Nanobody recognition of a RelE/ParE family toxin

The target was a type II toxin-antitoxin system RelE/ParE family toxin from Parabacteroides.

Target sequence: MDEIRIKWLPKAVGHIDDHCAFLAEKNEKAAYELYITLVKSADIFYTFPQAGPVEPLLADMPECFRSLVVNGHYKLVYTVKECLIEIHAVWDCRQDTLRLKQVLER

Starting nanobody, numbered sequentially along its chain: QVQLQESGGGLVQPGGSLRLSCAASGFTLFFRDMRWYRQAPGEEREFVAFIRSGDGSTNYADSVKGRFTISRDNGKNTLYLQMNSLKPEDTAVYFCVATQERIFESWGQGTQVTVSS

Here is the predicted structure of the unmutated complex.
């Protein structure tokens, strides 16, 4: 049985960078701490790949996206394919779901 | 998509100065550990300088302490290496490297620095 692998898609890396860069304009230390928190939050998937439930707001998409709420109001939006976890987005839950679908389709 | 592009290398006389630049694209440089390495012909790659993500603390190889300064400009998404009091022993191809734990390691293509009379 192969070990669990986590792949951060480039788009998801960009989402983290954007969330943190906005905060860094006001507080660089807080931005760095947020960055570390968001990146490390995926470590649970090495033990519990299905820690995030299937995302009801994305249920009409064929990919079967799961999401895990982290740090209060961010979601890691991801898929599980056997031993491969792909992180497709890091989403601020306060944003419109239609925009999330557009990001995931691109 | 993640890319590092070095520039600023060239030929300089002993005692001279150069400033190397390393422009990052596809990621935000501030959140990555950044390093400079160098490699002279026939030698292994040698660590030169380090700047830590977040707090920006730095570390240098003993051979360059007091002469070289690593810095970054987050607004331009660019890493720098200011090289002063250059010596023939500093002749090498210089590489910038970005590391993000759990995500990636990216190397530039290198820029040649030649210190010669």

All structures and binding outcomes here were computed predictions, not measurements.

1. The first variant combined T28H in the binder's CDR1 with G54P in CDR2. Neither original residue had assignable contacts, since the starting design could not be placed reliably on the target. Here the two swaps raised predicted binding, and both were kept. H28 lay against target D17 and A21, hydrogen bonding to D17 through its backbone, while P54 rested on target Y32. Proline may have stiffened its loop, but neither swap could be credited alone.

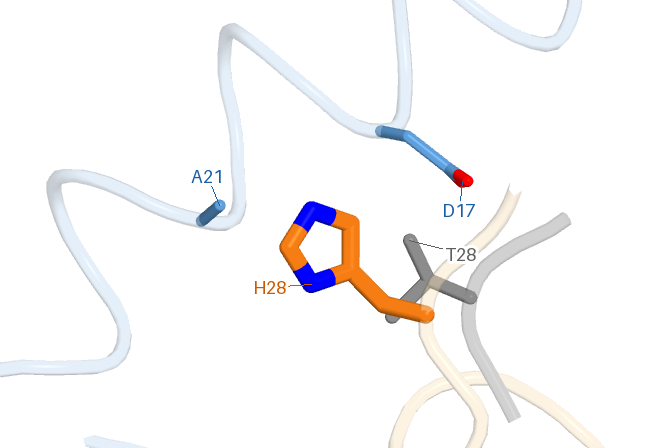
T28H beside target D17 and A21, with the old side chain in gray, the new one in orange and target residues in blue. Here and below, any dashes link polar atoms that lie close in one sampled model; the discussion ignores those that don't recur across predictions.

2. H28G removed the ring beside target D17 and A21, while R102E, in CDR3, reversed the charge of a residue that formed a salt bridge with target D43. Given these swaps, the variant was expected to fall far short of the best design so far. No dependable binding arrangement emerged. Lost surface at 28 and repulsion from D43 were both plausible causes, and could not be separated.

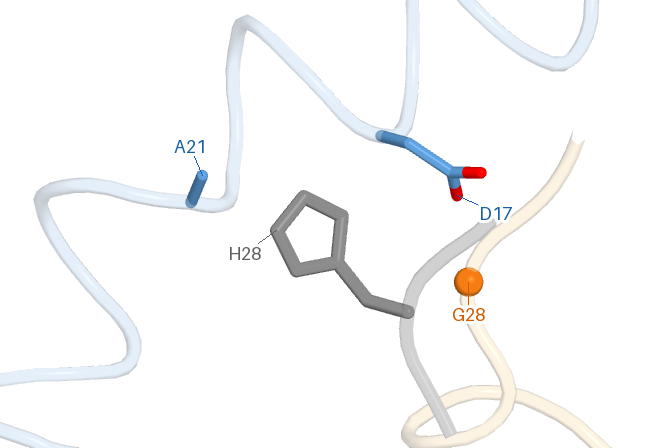
H28G near target D17 and A21.

3. R102L replaced the arginine paired with target D43 by a branched hydrocarbon. With this swap, the binder was predicted to bind worse. Its position on the target became uncertain, suggesting that leucine gave up the salt bridge without supplying a useful substitute.

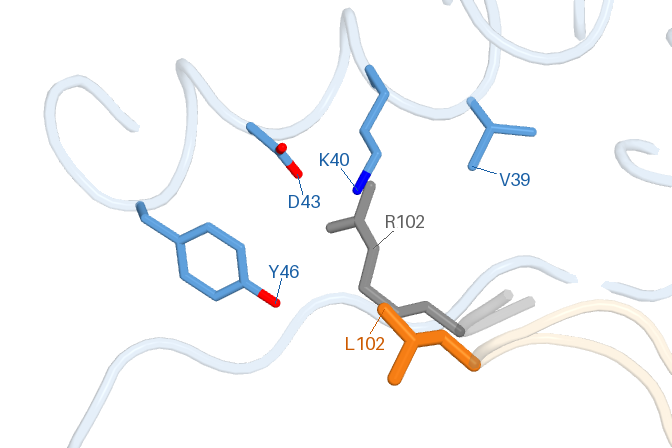
R102L near target V39, K40, D43 and Y46.

4. F30V shortened a CDR1 side chain that leaned on target E28. Here the swap kept predicted binding about steady, and it was not adopted. Valine made no persistent contact with the target, so the E28 contact appeared dispensable in this design.

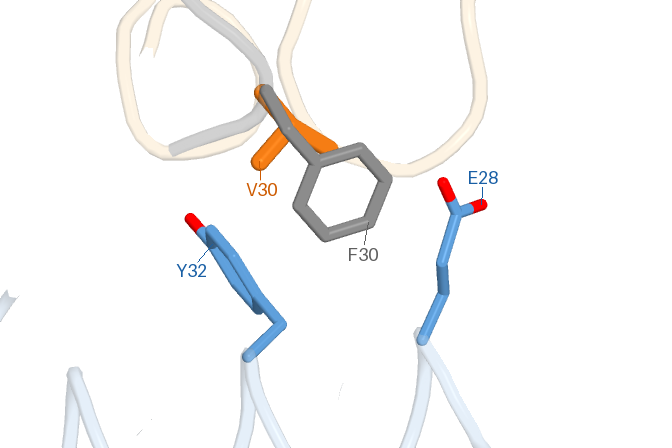
F30V near target E28 and Y32.

5. H28R put a long, positive side chain in place of the histidine touching target D17 and A21. The variant was expected to roughly equal the best design so far in binding, and histidine stayed. Arginine retained the A21 contact but lost the backbone hydrogen bond and formed no salt bridge with D17. A nearby opposite charge was evidently no guarantee of pairing.

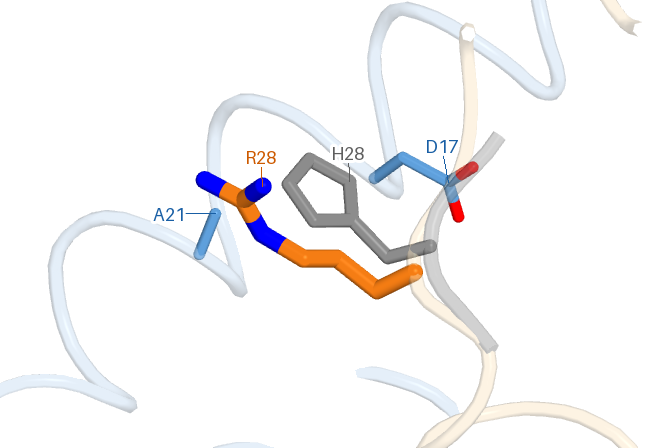
H28R near target D17 and A21.

6. F30N exchanged the ring against target E28 for a small polar amide. So altered, the binder was predicted to bind worse, and the model no longer settled on a placement. Since valine had been tolerated, the smaller size alone seemed an insufficient explanation; asparagine's polarity or backbone preferences may have mattered.

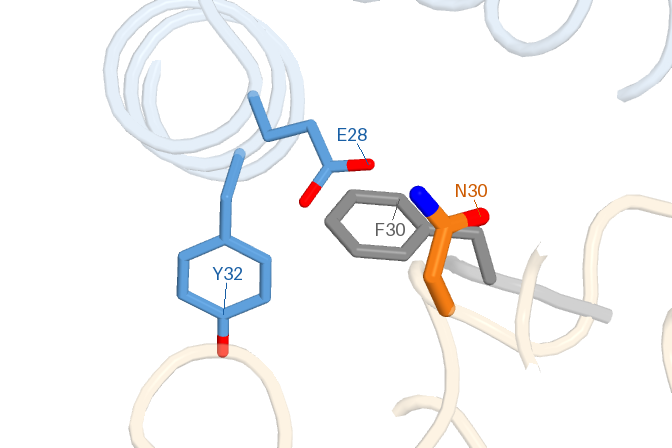
F30N near target E28 and Y32.

7. R102W placed a bulky indole where arginine had paired with target D43. Here the swap lowered predicted binding. The complex could not be modelled with confidence, and the inference was that tryptophan, despite its broad surface, found no fit that repaid the lost salt bridge.

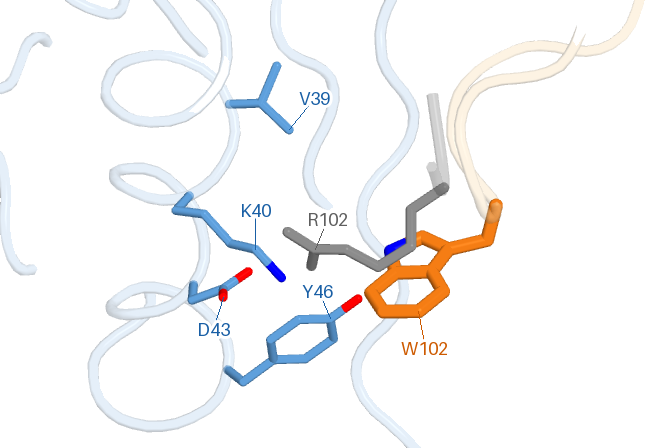
R102W near target V39, K40, D43 and Y46.

8. F30W enlarged the aromatic side chain resting on target E28. Given this swap, the variant was expected to bind less well than the best design so far. No reliable placement remained. The larger ring may have been awkward to accommodate, although there were no contacts to confirm this.

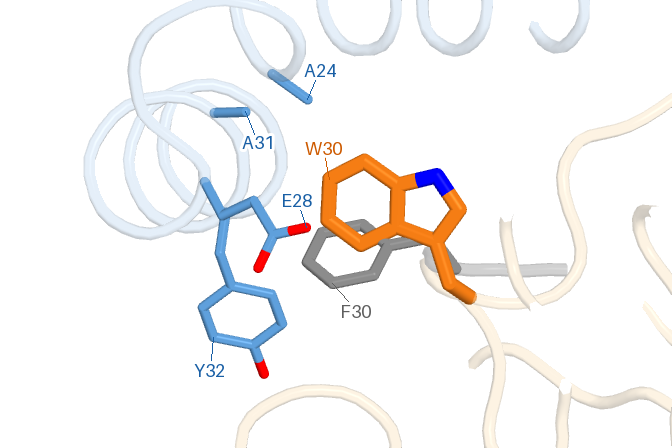
F30W near target A24, E28, A31 and Y32.

9. F31I altered a CDR1 ring nestled among target C20, A21, A31 and Y35, and P54S replaced the proline on target Y32. With both swaps, the binder was predicted to bind far worse, and its placement became unresolved. Isoleucine may have filled the nonpolar site poorly, or serine may have loosened CDR2; their separate effects were unknown.

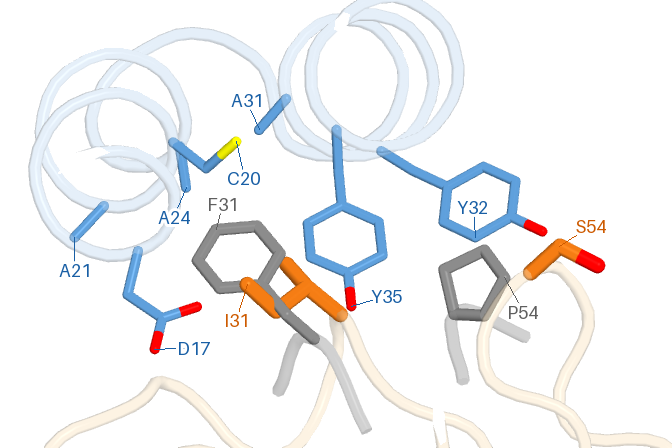
F31I and P54S near target C20, A21, A31, Y32 and Y35.

10. Q100M substituted methionine for a CDR3 glutamine that touched target Y35. Here the swap raised predicted binding and was carried forward. M100 kept the Y35 contact and also reached target V39. Its flexible, nonpolar side chain probably suited this hydrophobic helical face better than an amide, which is costly to strip of water.

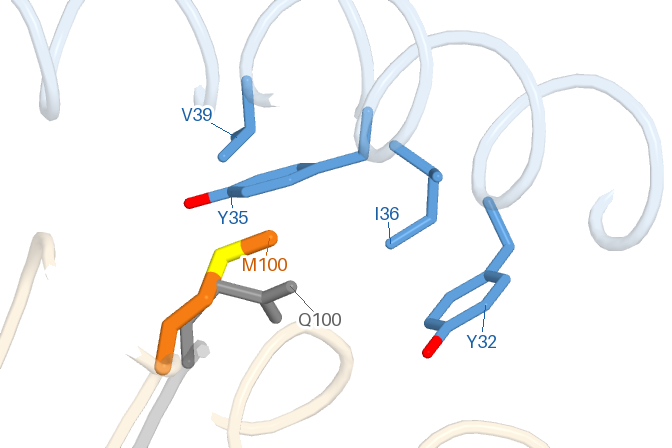
Q100M near target Y32, Y35, I36 and V39.

11. F30V was tried in the design carrying M100, where F30 still lay against target E28. The variant was expected to fall short of the best design so far. Valine again lacked a lasting contact. Elsewhere, binder R32 lost its hydrogen bond to target Y35, while the backbone of binder F31 gained one to that tyrosine and M100 met target V13. These shifts suggested that a swap tolerated earlier now disturbed the seating of the loops.

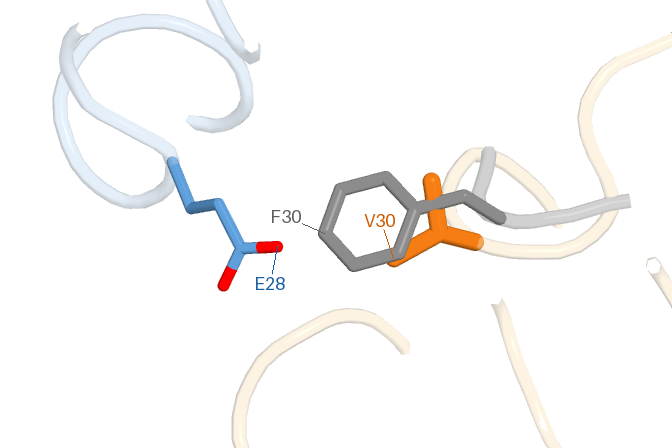
F30V near target E28.

12. F30W was also revisited alongside M100, again replacing the phenylalanine on target E28. With this swap, the binder was predicted to bind worse. Tryptophan preserved the E28 contact, but binder I103 in CDR3 lost touch with target V13. The extra bulk may have nudged the binder enough to loosen a contact in another loop.

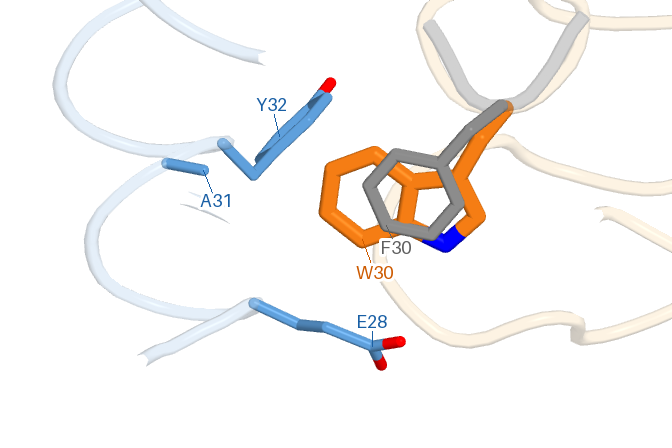
F30W near target E28, A31 and Y32.

13. S53R lengthened a CDR2 residue that only grazed target Y32. Here the swap lowered predicted binding. Arginine made fuller contact with Y32, so the contacts did not explain the decline. Confining a long, charged side chain without an acidic partner was one possible cost.

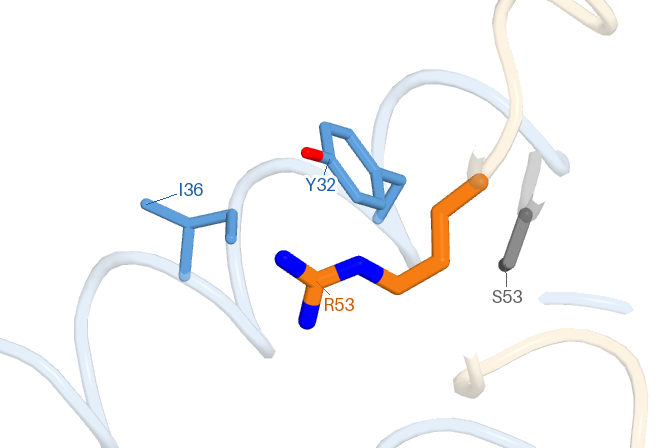
S53R near target Y32 and I36.

14. R102Y exchanged the arginine in the salt bridge with target D43 for tyrosine. Given this swap, the variant was expected to surpass the best design so far in binding, and it took that place. Y102 both lay against W8, on a target strand, and hydrogen bonded to it, while binder M100 gained contact with target I36. The salt bridge was therefore replaceable. Since leucine and tryptophan had fared poorly in an earlier design, tyrosine's particular combination of ring size and hydroxyl probably mattered.

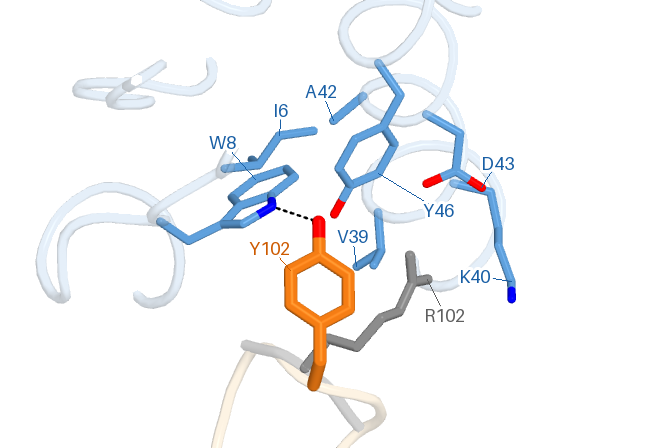
R102Y near target W8, V39, K40, D43 and Y46.

15. F31Y added a hydroxyl to the ring held among target C20, A21, A31, Y32 and Y35. The binder bearing it was predicted to bind far worse. Y31 hydrogen bonded to the backbone of C20 and still touched C20, A31 and Y35, but lost A21 and Y32. The hydroxyl probably displaced the ring from a snug site, at a cost the new bond could not repay.

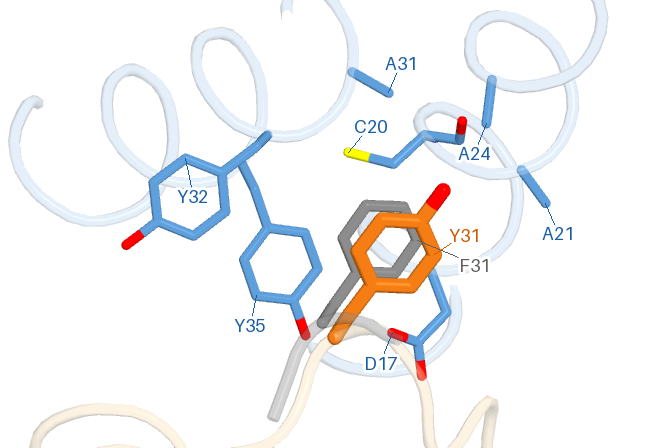
F31Y near target C20, A21, A31, Y32 and Y35.

16. F30V was tested with both M100 and Y102 present, once more removing the ring from target E28. Here the swap sharply lowered predicted binding, and no trustworthy placement was found. The same swap had gone from neutral to harmful to severely harmful as CDR3 changed. F30 may have come to support the fit more than its modest contact implied.

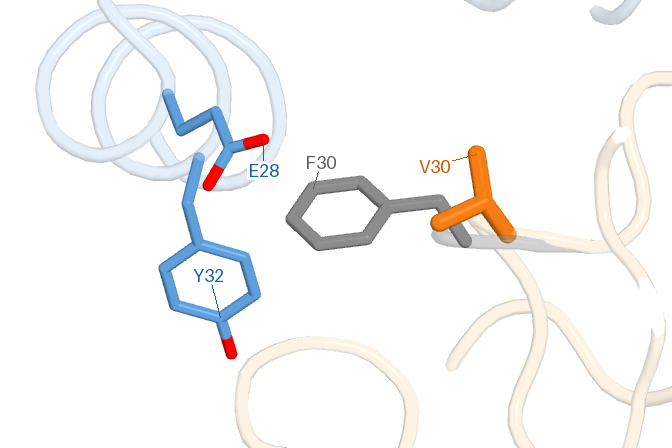
F30V near target E28 and Y32.

17. I103P replaced a CDR3 isoleucine that touched target W8, V13 and V39. Given this swap, the variant was expected to bind far less well than the best design so far. The model failed to seat it convincingly. Proline both shortens the nonpolar side chain and constrains the backbone, and either change could have disrupted the fit against this hydrophobic cluster.

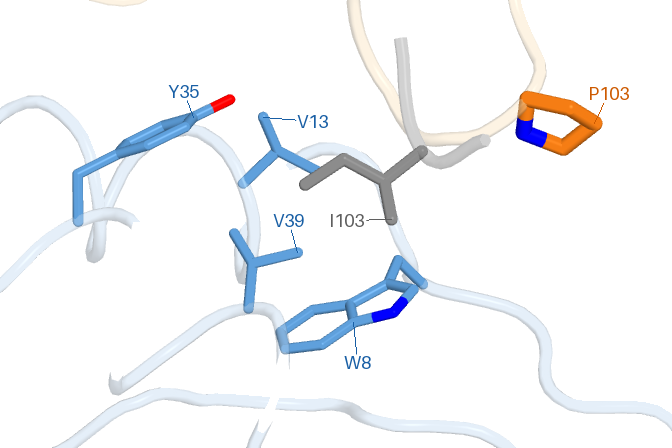
I103P near target W8, V13, Y35 and V39.

18. H28Y enlarged the ring that, in the best design so far, touched target D17 and A21 without the earlier backbone hydrogen bond. With this swap, the binder was predicted to bind better, and tyrosine was retained. Y28 kept both contacts and regained that bond to D17. Binder S53 and M100 also settled against target Y32, and binder E101 against target I36. The larger ring probably improved the seating of all three loops.

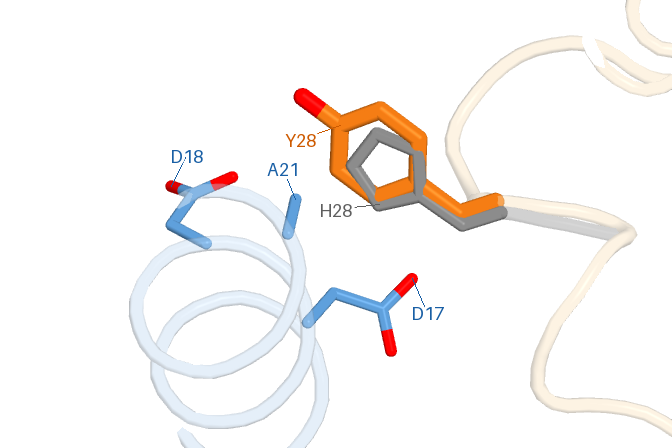
H28Y near target D17, D18 and A21.

This last variant was the best overall, differing from the start by T28Y, G54P, Q100M and R102Y. It was predicted to bind far better than the starting nanobody, with moderate confidence in the modelled interface.

Final sequence: QVQLQESGGGLVQPGGSLRLSCAASGFYLFFRDMRWYRQAPGEEREFVAFIRSPDGSTNYADSVKGRFTISRDNGKNTLYLQMNSLKPEDTAVYFCVATMEYIFESWGQGTQVTVSS

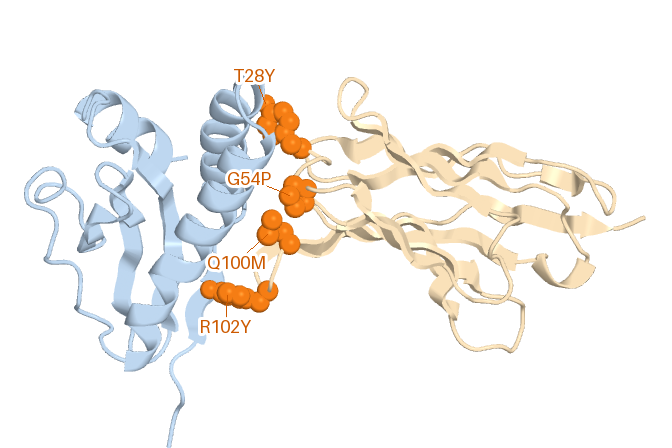
The final complex, with the target in pale blue, the binder in pale orange and side chains that differ from the start as orange spheres.

The predictions favored a binder that covered the target's helical surface with aromatic and nonpolar side chains and reached across to W8. In CDR1, they favored tyrosine at 28, against target D17 and A21, and phenylalanine at 30, against target E28. Position 31 was best served by a ring with no hydroxyl, fitted among target C20, A21, A31, Y32 and Y35. Binder R32, never varied, supplied a salt bridge to target D17 and a hydrogen bond to target Y35. In CDR2, a small serine at 53 and proline at 54 met target Y32, though the proline was never tested alone.

In CDR3, the predictions favored flexible, nonpolar methionine at 100, which finally lay against target Y32, Y35 and I36. Tyrosine at 102 offered both a ring and a hydrogen bond to target W8, and isoleucine at 103 covered target W8, V13 and V39. Binder E101, also untested, touched target I36 and V39 and formed a salt bridge with target K40.

The predictions weighed against tyrosine at 31, arginine at 53, leucine or tryptophan at 102, proline at 103, and valine, asparagine or tryptophan at 30. An added hydrogen bond or contact did not by itself improve modelled binding; the favored side chains made theirs while preserving the fit of their neighbors.